Student: The target is a thioredoxin-like fold domain-containing protein from Chloroflexota: MLPLRVYVSATCTVCKYTYELIERLRTIRPDYPVEVIDLDQDSSKRPAFVFGTPTYVVGETVIALGNPELSTLLAWLDHIARVSI

The starting nanobody is: EVQLVESGGGLVQPGGSLRLSCTTSTSISRLNILGWYRQAPGKQRELVASINSAGITLYADSMKGRFTISRDNARNTVFLEMNNLTTEDTAVYYCNALLFSGGEGLGDYWGQGTQVTVSS

Here is the predicted structure of the unmutated complex.
């Protein structure tokens, strides 16, 4: 199961809602690995396809730009798990 | 209940193009994930492309660069543009909708399929 990577930054005013969303995700799917990556602390971890924050990524696939609805995020994570090899 | 109706299939020569359409009985903005799958004779159904309510897309590796999924919320329609077709693209193409229903996970809805035949 590839981790959900969530890219955040200090200048991201909506990232407080990002952390809240991640905590709700962890409550519903405690088995799903989630990595929060703060680009202000380690910009070398920024993939070329990440242009802003928050950005939600699985593998090399951007699955959300900005904060998605929780149901949309959950549905996409389940879908990727079903169709990914 | 979500009903899906595919159209746009047919016979096409190799190198040709087709656009498939799928019309839904409900607003596609309410569906979490829309997708196209295909099944060739004697093979398992496989993902071609999917698109979520935010417009984020996923393609099977073999379809990248040739196929494009898109959506038109005003017409409740999802499209598959297929270019540079080969005989290996011959299959029945199915529209699929996934709806997250809370504790039960994703609900699956399928169309009847539309035949695409690539032959010289």
């Amino acid at each position: 199961m590839l981790p959900l990577r969530v890219y955040v930054s200090a200048t991201c005013t909506v990232c407080k809602y990002t952390y809240e969303l991640i905590e709700r995700l962890r409550t519903i799917r405690p088995d799903y690995p989630v990595e929060v990556i703060d680009l202000d602390q380690d910009s070398s971890k920024r993939p070329a396809f990440v242009f802003g924050t928050p950005t939600y990524v699985v593998g090399e696939t951007v699955i959300a730009l900005g904060n998605p609805e929780l149901s949309t995020l959950l549905a996409w994570l389940d879908h990727i798990a079903r169709v990914s090899i | 209940e979500v009903q899906l109706v595919e159209s746009g299939g047919g016979l096409v020569q190799p190198g040709g193009s087709l656009r498939l359409s799928c019309t839904t009985s409900t607003s596609i903005s309410r569906l979490n994930i829309l997708g196209w799958y295909r099944q060739a004779p004697g093979k398992q159904r496989e993902l071609v492309a999917s698109i979520n309510s935010a417009g984020i897309t996923l393609y099977a590796d073999s379809m990248k660069g040739r196929f494009t999924i898109s959506r038109d919320n005003a017409r409740n329609t999802v499209f598959l543009e297929m270019n540079n077709l080969t005989t290996e693209d011959t299959a029945v193409y199915y529209c699929n909708a996934l709806l997250f229903s809370g504790g039960e996970g994703l609900g699956d809805y399928w169309g009847q399929g539309t035949q695409v035949t690539v032959s010289s």

All structures and outcomes here come from computer prediction, with nothing measured in a lab.

Numbering sequentially along each chain, the first mutant is Ile56→Arg in the binder's CDR2. What happens?

Tutor: The starting design has no reliable placement on the target, so Ile56 has no assignable contacts. The mutant ranks worse. It also lacks a dependable pose, leaving the cause unclear.

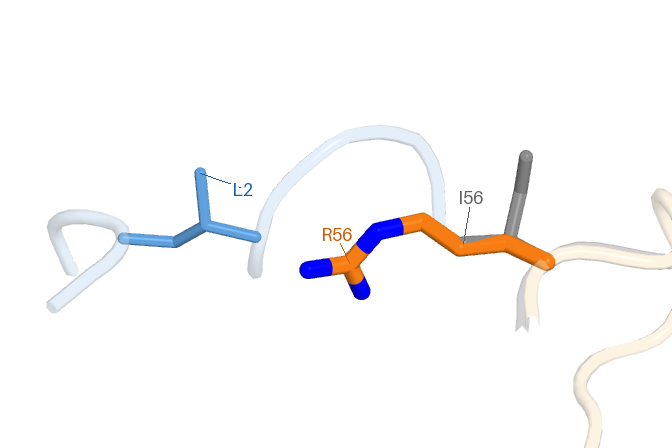
Ile56→Arg near target Leu2, with the old binder laid onto the new pose, the old side chain gray, the new one orange and target residues blue. In every panel, a dashed line is a polar contact in that particular model; the discussion ignores those that don't recur across predictions.

Student: What about Ser50→Asn, also in CDR2?

Tutor: Trading the small hydroxyl for a larger amide is disfavored by the calculation. Neither version docks convincingly enough to show why.

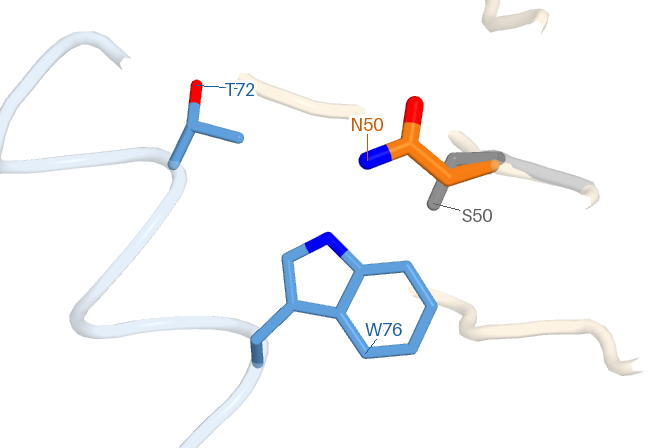
Ser50→Asn near target Thr72 and Trp76, with the old binder overlaid on the new pose.

Student: And the CDR2 pair Ser53→Arg/Leu58→Ile?

Tutor: This adds a positive charge and moves a hydrophobic branch closer to the backbone. It is a poorer predicted binder, still without a settled pose, and neither change can be singled out.

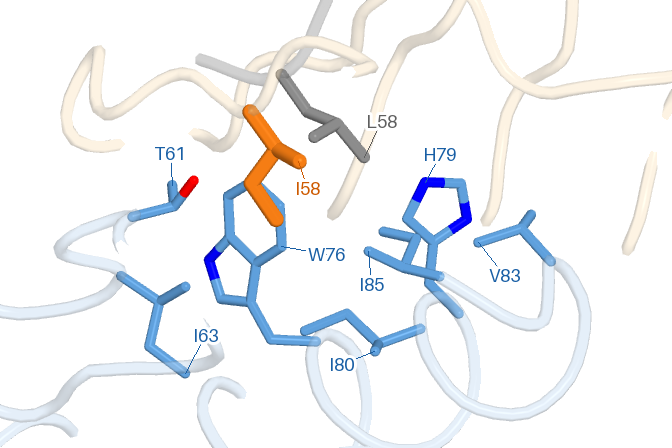
Leu58→Ile with target residues including Ile63, Trp76, His79 and Ile80.

Student: How does Ser50→Thr/Leu98→Met fare?

Tutor: CDR2 gains a methyl group and CDR3 a more flexible side chain. The pair ranks worse, and there are no trustworthy contacts to interpret.

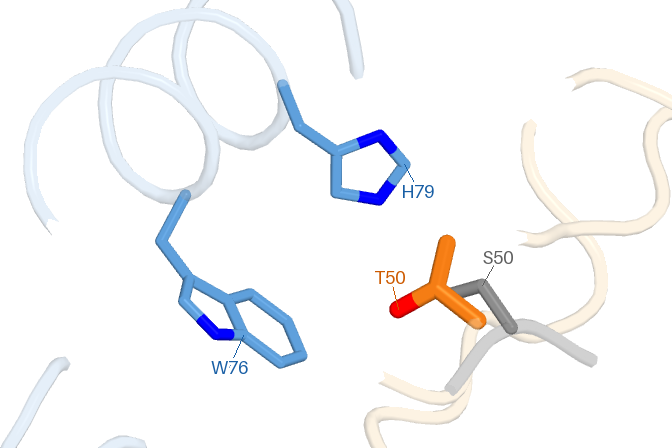
Ser50→Thr beside target Trp76 and His79.

Student: What if Asp108→Asn removes a negative charge from CDR3?

Tutor: That is predicted to be damaging. The charge may matter, since the shape changes little, but the uncertain pose identifies no partner for it.

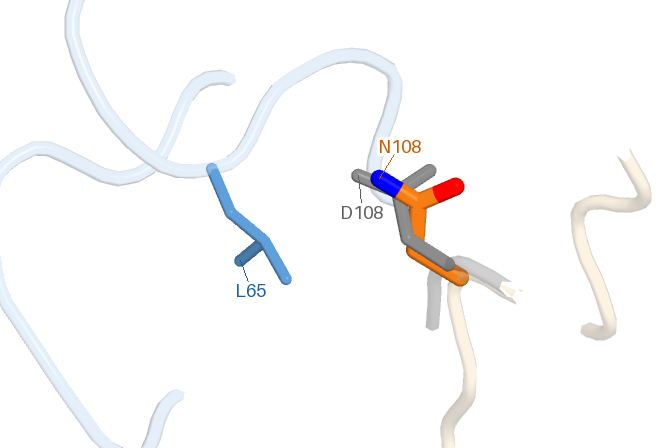
Asp108→Asn near target Leu65, with the old binder overlaid on the new pose.

Student: And an aromatic ring in CDR3, through Leu98→Phe?

Tutor: It is predicted to be tolerated, ranking about level with the start. The placement remains unresolved, and the starting design stays the incumbent.

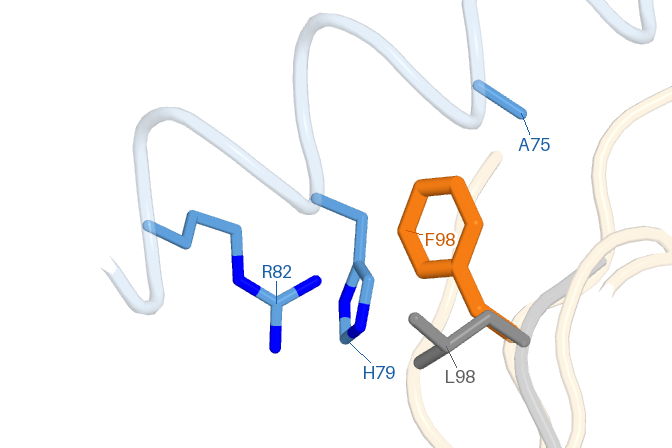
Leu98→Phe near target Ala75, His79 and Arg82.

Student: Next is Asn32→Asp/Phe100→Tyr, in CDR1 and CDR3. What does it do?

Tutor: Neither old residue has a defined partner. The mutant ranks better and becomes the incumbent. A credible pose now appears, with binder Asp32 against target Ala75 and binder Tyr100 against Leu74 and Ala75, on a target helix. The added carboxylate or hydroxyl may suit a partly exposed surface, but their contributions cannot be separated.

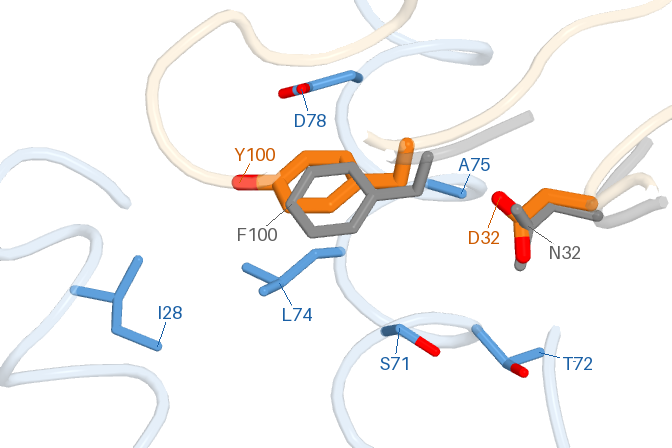
Asn32→Asp/Phe100→Tyr with target residues including Ser71, Thr72, Leu74 and Ala75.

Student: On that background, what does Gly102→Leu do?

Tutor: Gly102, in CDR3, makes no consistent contact with the target. The change is predicted to strengthen binding and is carried forward. Leu102 reaches target Ile28, probably burying hydrophobic surface that glycine, lacking a side chain, cannot cover.

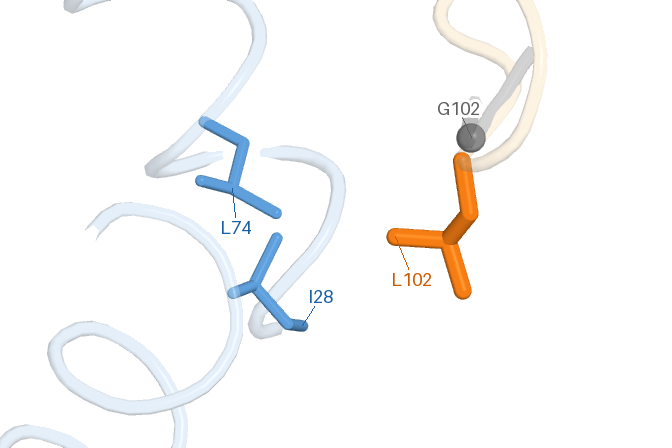
Gly102→Leu beside target Ile28 and Leu74.

Student: How about Ile51→Arg/Leu58→Gln in CDR2?

Tutor: Binder Ile51 only grazes target Trp76, while Leu58 rests against it. The mutant ranks worse than the incumbent. Both replacements keep those contacts, and binder Asp32 gains hydrogen bonds to target Ser71 and the Thr72 backbone. However, binder Ile56 loses target Trp76, and binder Leu106 loses target His79. Two polar replacements may unsettle the surrounding hydrophobic packing by more than the new bonds repay.

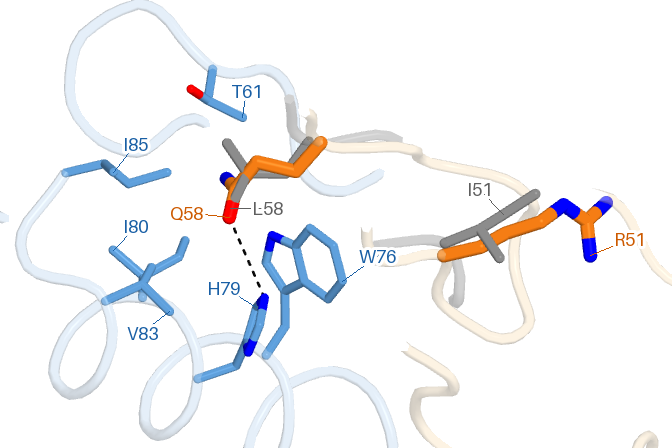
Ile51→Arg/Leu58→Gln with target residues including Trp76, His79, Ile80 and Val83.

Student: What happens with Tyr100→Ile?

Tutor: The tyrosine lies across target Leu74 and Ala75. Replacing it gives a far poorer predicted binder. Ile100 retains only Ala75, and binder Asp32, Leu98 and Leu102 lose their respective contacts with target Ala75, His79 and Ile28. The broad ring likely helps seat both loops in a way that a shorter, branched side chain cannot.

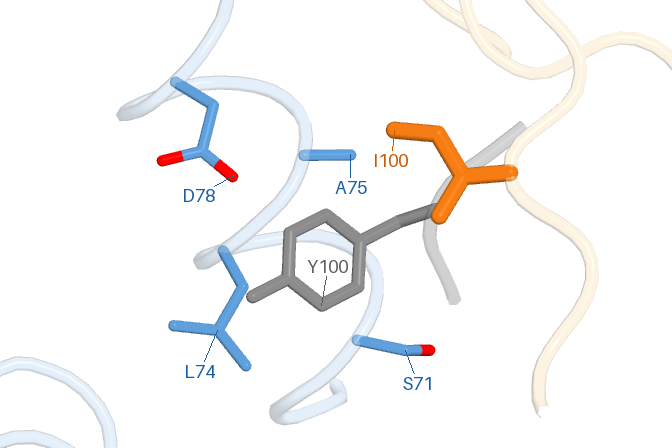
Tyr100→Ile near target Ser71, Leu74, Ala75 and Asp78.

Student: And Ser50→Ala?

Tutor: In the incumbent, Ser50 sits against target His79 and hydrogen-bonds to it. Alanine is predicted to weaken binding greatly, and the pose becomes unreliable. Because only the hydroxyl is removed, that hydrogen bond looks important.

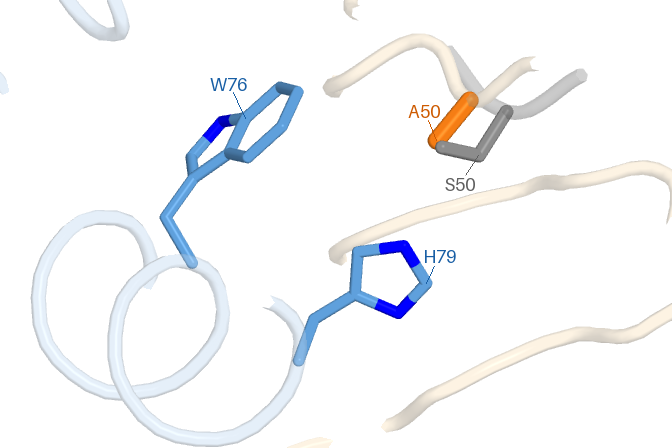
Ser50→Ala beside target Trp76 and His79.

Student: What about Ser50→Leu/Tyr100→Met?

Tutor: These replace the serine bonded to target His79 and the ring covering target Leu74 and Ala75. The mutant ranks far worse and has no clear placement. Losing either the hydroxyl or the ring could account for this, judging from the single changes.

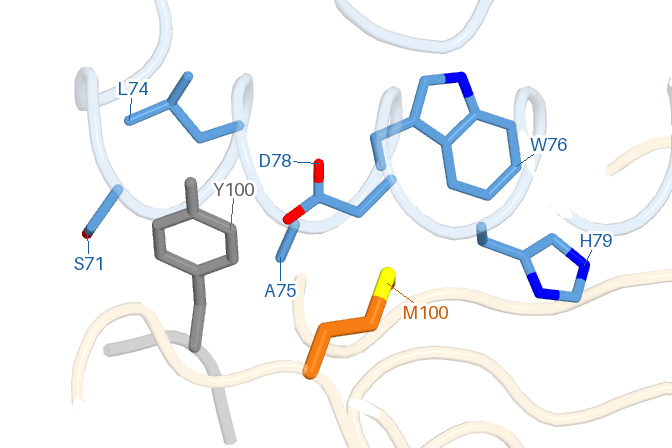
Tyr100→Met with target residues including Leu74, Ala75 and Asp78.

Student: How does Ser50→Gln/Ile56→Phe compare?

Tutor: Ser50 engages target His79, while Ile56 touches Trp76 and the strand residue Ile63 of the target. The calculation strongly disfavors the pair, and no dependable pose remains. Glutamine can form hydrogen bonds but may be too long here. The phenylalanine's own effect is unknown.

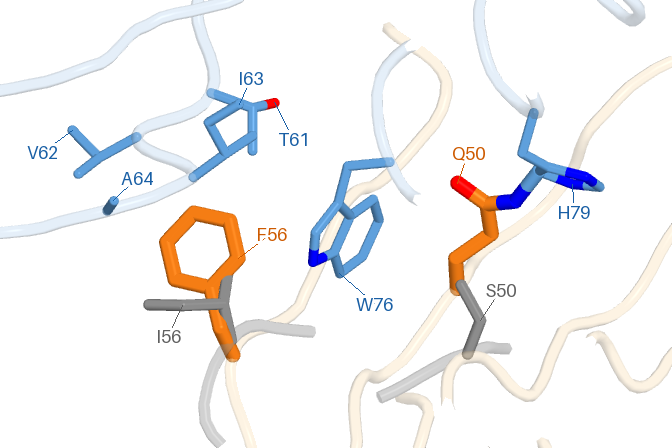
Ser50→Gln/Ile56→Phe with target residues including Ile63, Trp76 and His79.

Student: What does Ile33→Leu do in CDR1?

Tutor: Ile33 nestles against target Ala75, Trp76 and His79, on one face of the helix. The change is predicted to be severely damaging, leaving the binder without a convincing pose. These side chains have the same size and similar hydrophobicity, so the fit probably depends on where the chain branches.

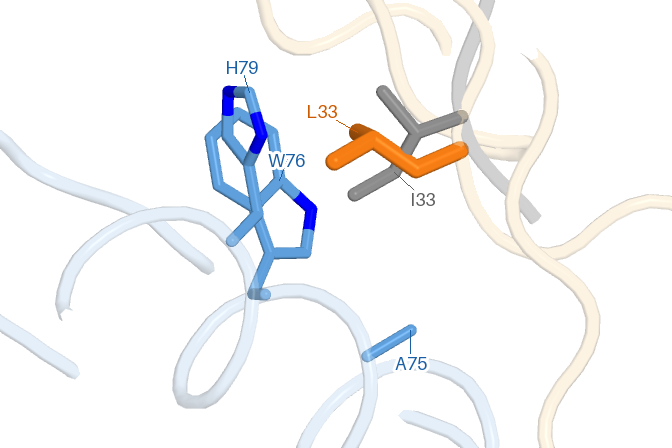
Ile33→Leu beside target Ala75, Trp76 and His79.

Student: And Ser50→Gly/Tyr100→Phe?

Tutor: Each position loses a hydroxyl, one from the serine bonded to target His79, the other from the ring on target Leu74 and Ala75. This ranks far worse, with the placement again uncertain. The alanine mutant suggests that losing serine could suffice, so this says little about the tyrosine hydroxyl.

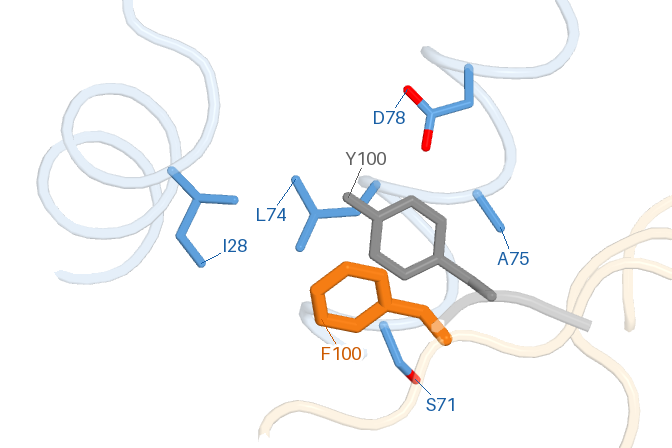
Tyr100→Phe with target residues including Ser71, Leu74 and Ala75.

Student: What about Asn52→Asp in CDR2?

Tutor: Asn52 leans on target Trp76. The change is predicted to be highly advantageous, and the mutant becomes the incumbent. Asp52 keeps that contact, adds a hydrogen bond to Trp76 and reaches target Thr72. Binder Asp32 also gains hydrogen bonds to target Ser71 and the Thr72 backbone. A carboxylate is a good acceptor for tryptophan's ring NH, which may help settle both loops on the helix. The Asp32 bonds also appear in the disfavored Ile51→Arg/Leu58→Gln mutant, so alone they do not guarantee a gain.

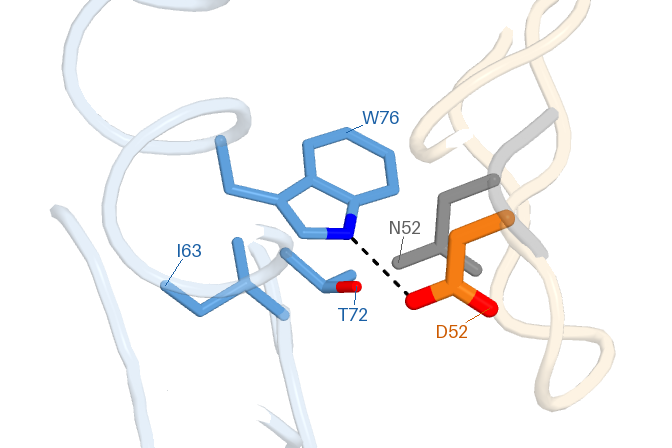
Asn52→Asp near target Ile63, Thr72 and Trp76.

Student: Which design is best overall?

Tutor: The one carrying Asn32→Asp/Asn52→Asp/Phe100→Tyr/Gly102→Leu ranks far better than the start and has a confidently predicted interface. Its sequence is: EVQLVESGGGLVQPGGSLRLSCTTSTSISRLDILGWYRQAPGKQRELVASIDSAGITLYADSMKGRFTISRDNARNTVFLEMNNLTTEDTAVYYCNALLYSLGEGLGDYWGQGTQVTVSS

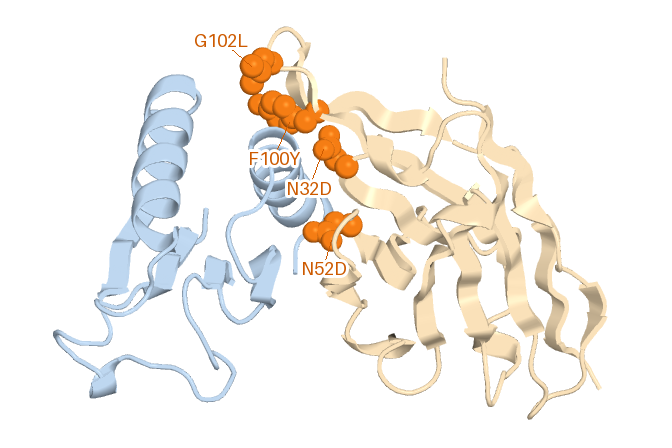
The whole final complex, with the target pale blue, the binder pale orange and side chains differing from the start as orange spheres.

Student: So what does this target want from a binder?

Tutor: The predictions favor close packing around target Ala75, Trp76 and His79, supported by short polar side chains. On the binder, that means isoleucine at 33 against all three, serine at 50 bonding to His79, and aspartate at 52 bonding to Trp76. Leucine at 102 extends the hydrophobic contact to target Ile28. Aspartate at 32 and tyrosine at 100 are favored as a pair, the first bonding to target Ser71 and Thr72, the second covering Leu74 and Ala75.

Around this center, the modelled interface places binder Ile56 on target Trp76 and the strand from Ile63 to Leu65. Binder Leu58, Leu98 and framework Leu47 meet target Trp76, His79 and Val83, respectively. Target Arg82 forms a hydrogen bond with the backbone of binder Leu106 and a salt bridge with binder Asp108, which may explain why neutralizing that aspartate is disfavored.

The calculations argue against replacing Ser50, shifting the branch at 33, or exchanging the ring at 100 for an aliphatic chain. They also disfavor arginine at 56, at least in the starting design, and making 51 and 58 polar together. At the center of this site, they reward exact shape and well-placed hydrogen bonds, and even conservative changes can have large predicted effects.